Researcher: The target is the Dendrobium retrovirus-related Pol polyprotein from transposon TNT 1-94, possibly just one domain of it: MANVKTMVTIQLTPDNHLIWKSQLLKLFTANNFDGYLMGVVLKPQKHMLSANSSVVMNPLYTSWLLVDQHLASALYSTISPSLLPYVLNLETTHDIWLAIERRLQSTNRSRLLQLKNELHQLQLGDQTMF

The starting binder is a nanobody: QVQLVESGGGLVRTGGSLRLSCAASGSTSGIAFFKWYRQAPGLQREWIATIYSSGFAIYASSVEGRFTGSRENEETVYLYLNNLEPEDTAVYYCEVLIRGRGQSYWGQGTQVTVSS

The predicted pose of the binder on its target:
Amino acid sequence: MANVKTMVTIQLTPDNHLIWKSQLLKLFTANNFDGYLMGVVLKPQKHMLSANSSVVMNPLYTSWLLVDQHLASALYSTISPSLLPYVLNLETTHDIWLAIERRLQSTNRSRLLQLKNELHQLQLGDQTMF
Amino acid sequence: QVQLVESGGGLVRTGGSLRLSCAASGSTSGIAFFKWYRQAPGLQREWIATIYSSGFAIYASSVEGRFTGSRENEETVYLYLNNLEPEDTAVYYCEVLIRGRGQSYWGQGTQVTVSS
């Protein structure tokens, strides 16, 4: 049941999302954990029926939870403190991943639109000096 | 019940290019990603690329910059092999991973042979 702690060489910021994403995905793929990250390996039911119809703890659930908790901890360790508040309190590694993707795609697009608007305002300013 | 078919392999000269395809059929709802592997004679199977449902792709260092993965649709992906070298000679396999299945699905492979 040992889980190897993983290290990514960079922390996630809004400016390095693609590089961080590539490193993270390669690391998870090399260790066969990308299925947890991408929601392929789903959390099993917590309880199951035994042969005599008793309700018992599902050992697959316990194993899954241990792995996913370690992966979530590793994923959080790669996120800069400025971004952590937007992804805290999520249950699974997959949920954390989805939140990062939705947050940073939206933020990067908003920054690009803001820069384009600032450039247009500078061009209009030059015109009005005449 | 998921079937995968790889195609597009063949014989090319060094420096040549090929396009491989992988088509999934059957109960394919919920595909999360496709993976490409290759196996040269006498060697272990090597992961070379993953193509996600978003179209984002990652590559092994051995092929990065030469191979490009793309998504045709929800059930079909391509792998463009450029600047092929004799060391790229292998059977190329596709694997599909589907949310909640607990197992993956594989094709039979397609042969790529790169001559000097």

Where do they meet?

Modeller: On a mostly helical patch and an adjoining loop. Numbering runs sequentially along each chain, with no antibody scheme. The binder's CDR2 residues Tyr52, Phe56 and Ile58 surround target Leu25, while Phe33 in CDR1 and Leu97 in CDR3 rest against target Val40. All structures and binding effects here come from computed models of the complex, not from measurements.

Researcher: Would F33W make the binder better?

Modeller: Probably not; it looks far worse. Phe33 lies against target Asp34, Met38 and Val40, and with the larger tryptophan there is no reliable placement of the binder, perhaps because of crowding.

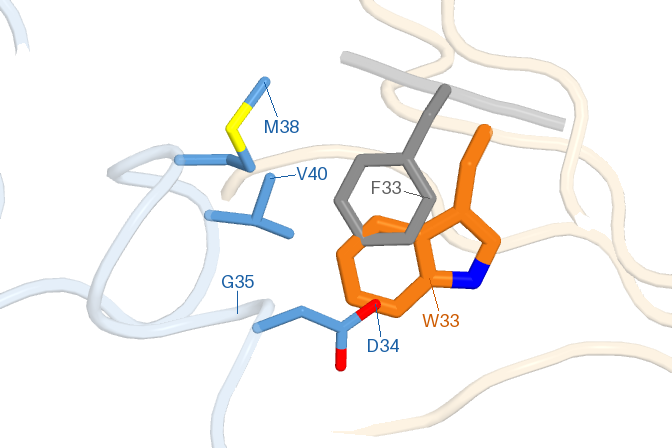
F33W beside target Asp34, Gly35, Met38 and Val40, with the old side chain gray, the new one orange and target residues blue. Here and below, any dashes link polar atoms that lie close in one sampled model; the discussion ignores those that don't recur across predictions.

Researcher: After I98V in CDR3, does binding go down?

Modeller: No, predicted binding goes up, and this mutant becomes the baseline. Either side chain only grazes target Val40, but binder Ala32 now meets Val40, and Arg99 touches target Leu42 and hydrogen-bonds to the backbone of target Gly39. The smaller valine may let the loop settle differently.

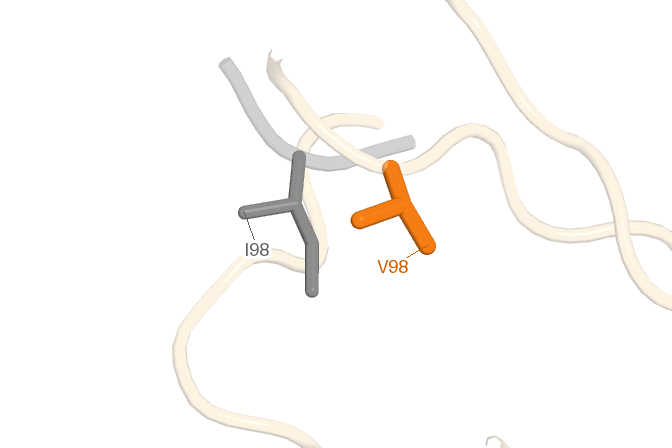
I98V, with no target residue close enough to draw.

Researcher: Do V98F and G100T together do anything to binding?

Modeller: Yes, they are predicted to weaken it greatly. In the baseline, binder Gly100 makes backbone hydrogen bonds with target Val40 and Leu42; the mutant has no convincing bound arrangement. Added bulk or lost glycine flexibility could be responsible, but the two mutations cannot be separated.

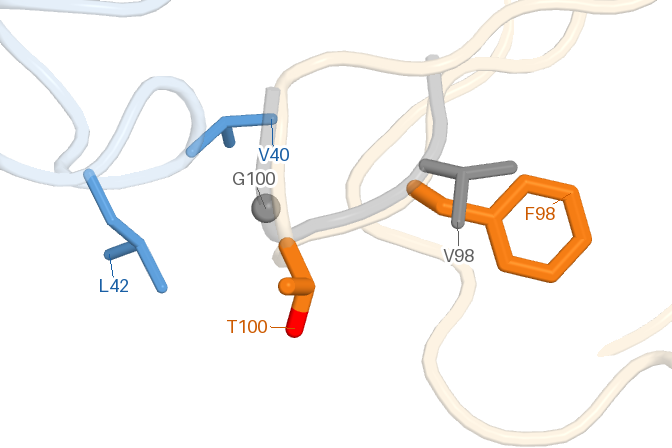
V98F and G100T laid onto the baseline pose, near target Val40 and Leu42.

Researcher: Would F33W help now that Val98 is present?

Modeller: Probably not; it again looks far worse. Phe33 contacts target Asp34, Gly35, Met38 and Val40 here, and enlarging its ring again leaves the docking uncertain.

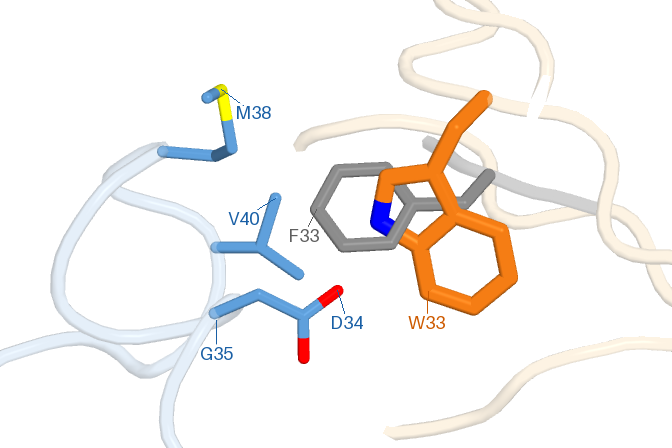
F33W near target Asp34, Gly35, Met38 and Val40.

Researcher: With F33W and L97G combined, does binding fall?

Modeller: No, it rises in the prediction, and both mutations join the baseline. Trp33 covers the same target residues as Phe33, while Gly97 gives up most of leucine's contact with Val40. Since F33W alone fares so badly, removing the leucine side chain plausibly makes room for the indole.

Elsewhere, binder Phe56 gains target Leu18 and Ser22, and Gly100 gains a backbone hydrogen bond with target Gly39. The contacts that Ala32 and Arg99 acquired with I98V disappear.

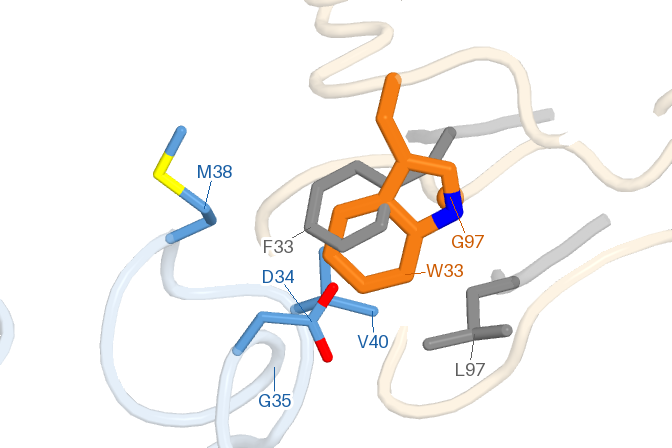
F33W and L97G with target Asp34, Gly35, Met38 and Val40.

Researcher: Does R99M in CDR3 affect binding at all?

Modeller: Not really; it is predicted to be neutral, so Arg99 stays. Arginine brushes target Met38, Gly39 and Val40, whereas methionine sits against Gly39. The positive charge seems to contribute little here.

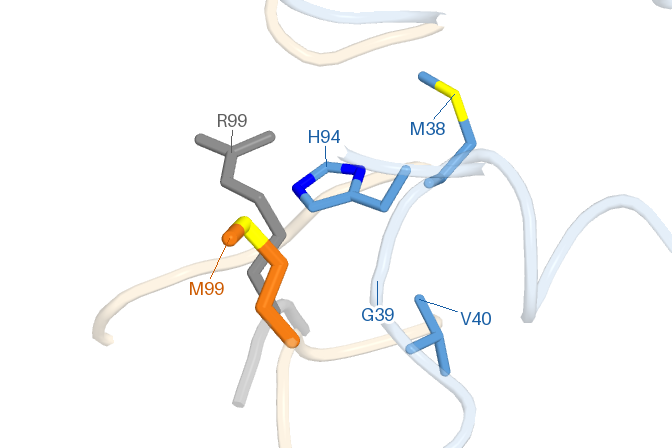
R99M with target Met38, Gly39, Val40 and His94.

Researcher: Would S54G in CDR2 improve the binder?

Modeller: Probably not; it looks unchanged, and the baseline stands. Serine only skims target Lys21 and glycine makes no consistent contact, so there is apparently little to lose.

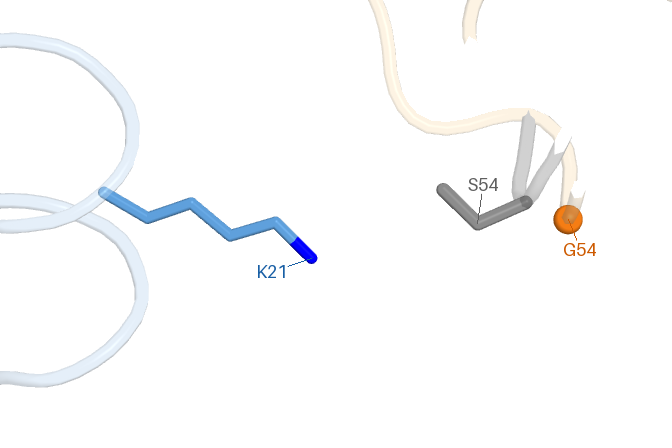
S54G beside target Lys21.

Researcher: After S54D, does binding drop?

Modeller: No, modelled binding improves, and Asp54 enters the baseline. Its carboxylate turns that glancing contact into a salt bridge with target Lys21 and adds a hydrogen bond to target Gln105. These gains appear to outweigh repulsion from the target's nearby Glu101.

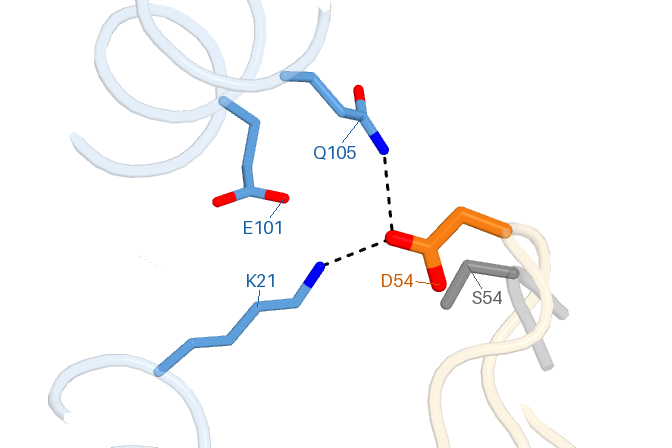
S54D with target Lys21, Glu101 and Gln105.

Researcher: Does Y52R make any difference to binding?

Modeller: Yes, it is expected to weaken it severely. Tyr52 lies against target Leu25 and Met38, and the arginine mutant yields no trustworthy complex. A flexible, charged side chain probably replaces an aromatic ring poorly on this hydrophobic surface.

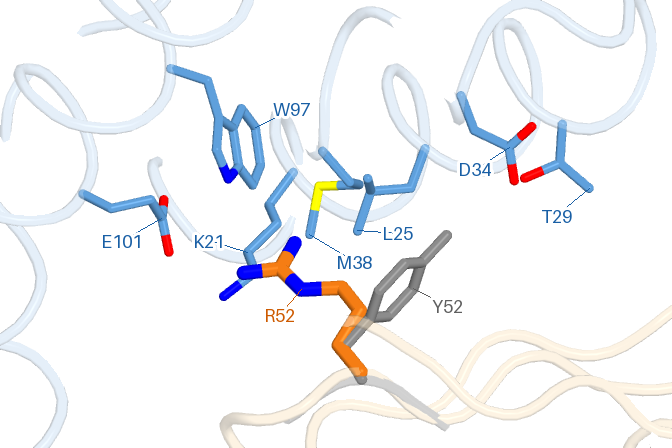
Y52R laid onto the baseline pose, among target Lys21, Leu25, Thr29, Asp34, Met38, Trp97 and Glu101.

Researcher: Would I58L make a better binder?

Modeller: Probably not; it looks worse, so Ile58 stays. Both isomers contact target Leu25 and Lys26, and binder Tyr52 even gains a hydrogen bond to target Thr29. The contacts do not explain the decline.

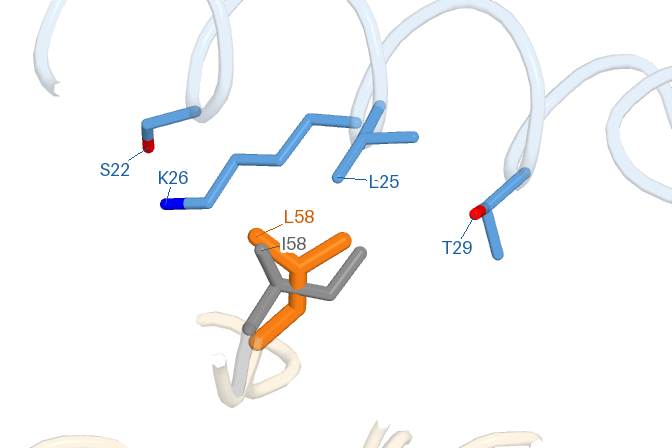
I58L with target Ser22, Leu25, Lys26 and Thr29.

Researcher: After D54N and F56S together, does binding go down?

Modeller: Yes, predicted binding falls steeply, and the binder's position becomes uncertain. Asparagine removes the charge paired with target Lys21, while serine removes the ring covering target Leu18, Lys21, Ser22 and Leu25. Either loss could matter.

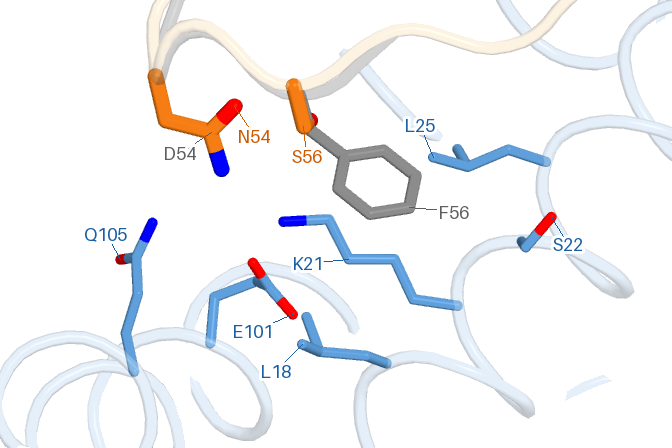
D54N and F56S laid onto the baseline pose, with target Leu18, Lys21, Ser22, Leu25, Glu101 and Gln105.

Researcher: Does the reversion G97L do anything to binding?

Modeller: Yes, it weakens computed binding greatly. Leucine regains its contact with target Val40, but the backbone hydrogen bonds from binder Gly100 to target Gly39 and binder Gly102 to target Val40 vanish. With Trp33 present, bulk here may push CDR3 out of alignment.

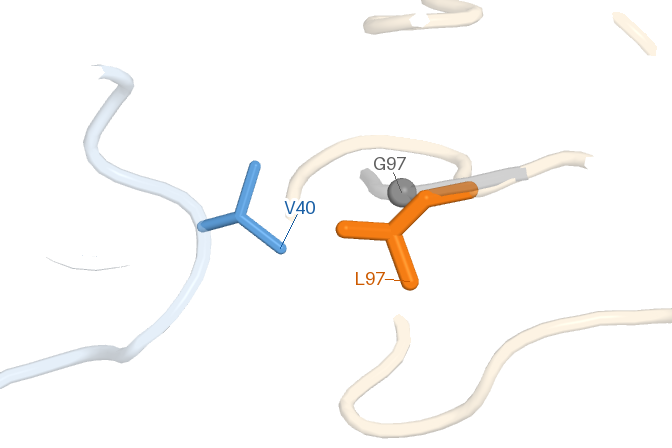
G97L beside target Val40.

Researcher: Would T50S in CDR2 be an improvement?

Modeller: Probably not; it looks about the same, so Thr50 remains. Both residues only graze target Thr29, suggesting that threonine's methyl group matters little. Binder Ile58 picks up target Ser22 without evident benefit.

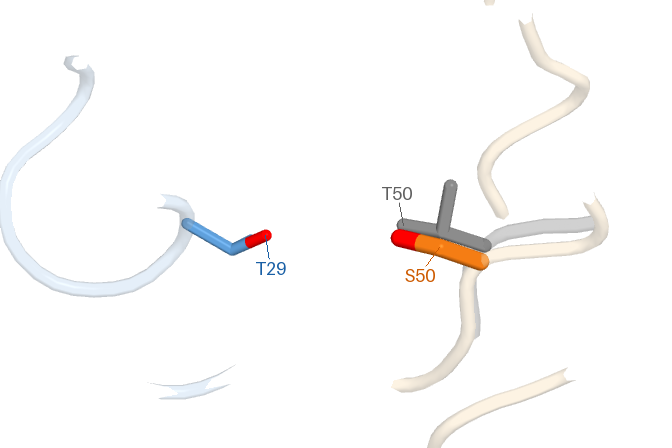
T50S beside target Thr29.

Researcher: With G97I, does binding decrease?

Modeller: Yes, the predicted drop is large. Like glycine, isoleucine hardly reaches target Val40. Binder Ala32 gains contact with Val40, and Gly100 forms backbone hydrogen bonds with target Val40 and Leu42. However, Asp54 loses its salt bridge to target Lys21 and its proximity to Glu101, and Phe56 loses target Leu18. Bulk in CDR3 may shift the binder at CDR2's expense.

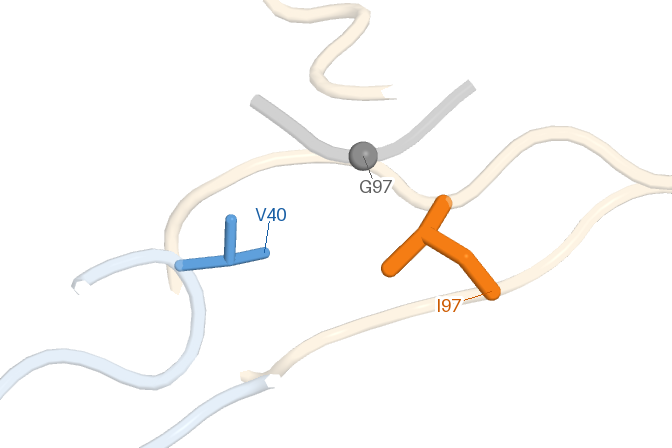
G97I beside target Val40.

Researcher: Do D54N and V98I together change binding at all?

Modeller: Yes, they are predicted to weaken it. Neutral Asn54 only brushes target Lys21 and Gln105, without the salt bridge or hydrogen bond, while Ile98 grazes target Val40 as valine does. The lost charge is a plausible cause, but the mutant also undoes the favorable I98V, so neither takes sole blame.

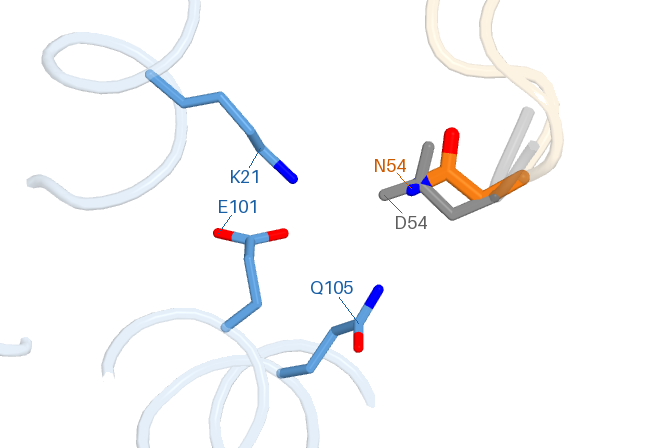
D54N with target Lys21, Glu101 and Gln105.

Researcher: Which design is best overall?

Modeller: The one carrying F33W, S54D, L97G and I98V. It is predicted to be far better than the start, with a confidently modelled interface: QVQLVESGGGLVRTGGSLRLSCAASGSTSGIAWFKWYRQAPGLQREWIATIYSDGFAIYASSVEGRFTGSRENEETVYLYLNNLEPEDTAVYYCEVGVRGRGQSYWGQGTQVTVSS

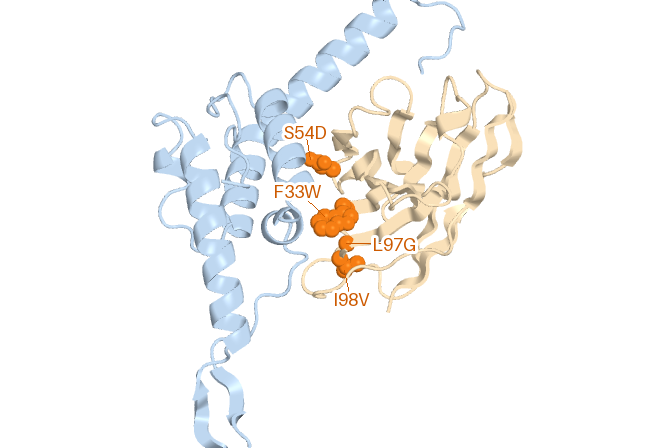
The final complex, with the target pale blue, the binder pale orange and side chains that differ from the start as orange spheres.

Researcher: What does this target want from a binder?

Modeller: On the helical patch, the predictions favor aromatic rings at binder positions 52 and 56 and isoleucine at 58, all around target Leu25, with a negative charge at 54 facing target Lys21. Binder Lys35 and Glu64 form salt bridges with target Asp34 and Lys26 respectively, and Trp47 rests on target Thr29, though no mutant tests those three.

By the target loop, they favor binder Trp33 paired with Gly97, valine at 98, and a CDR3 whose Gly100 and Gly102 bond backbone to backbone with target Gly39 and Val40. They disfavor leucine or isoleucine at 97 alongside Trp33, arginine at 52 and leucine at 58. Enlarging 98 and 100 together, or removing both the charge at 54 and the ring at 56, also looks best avoided.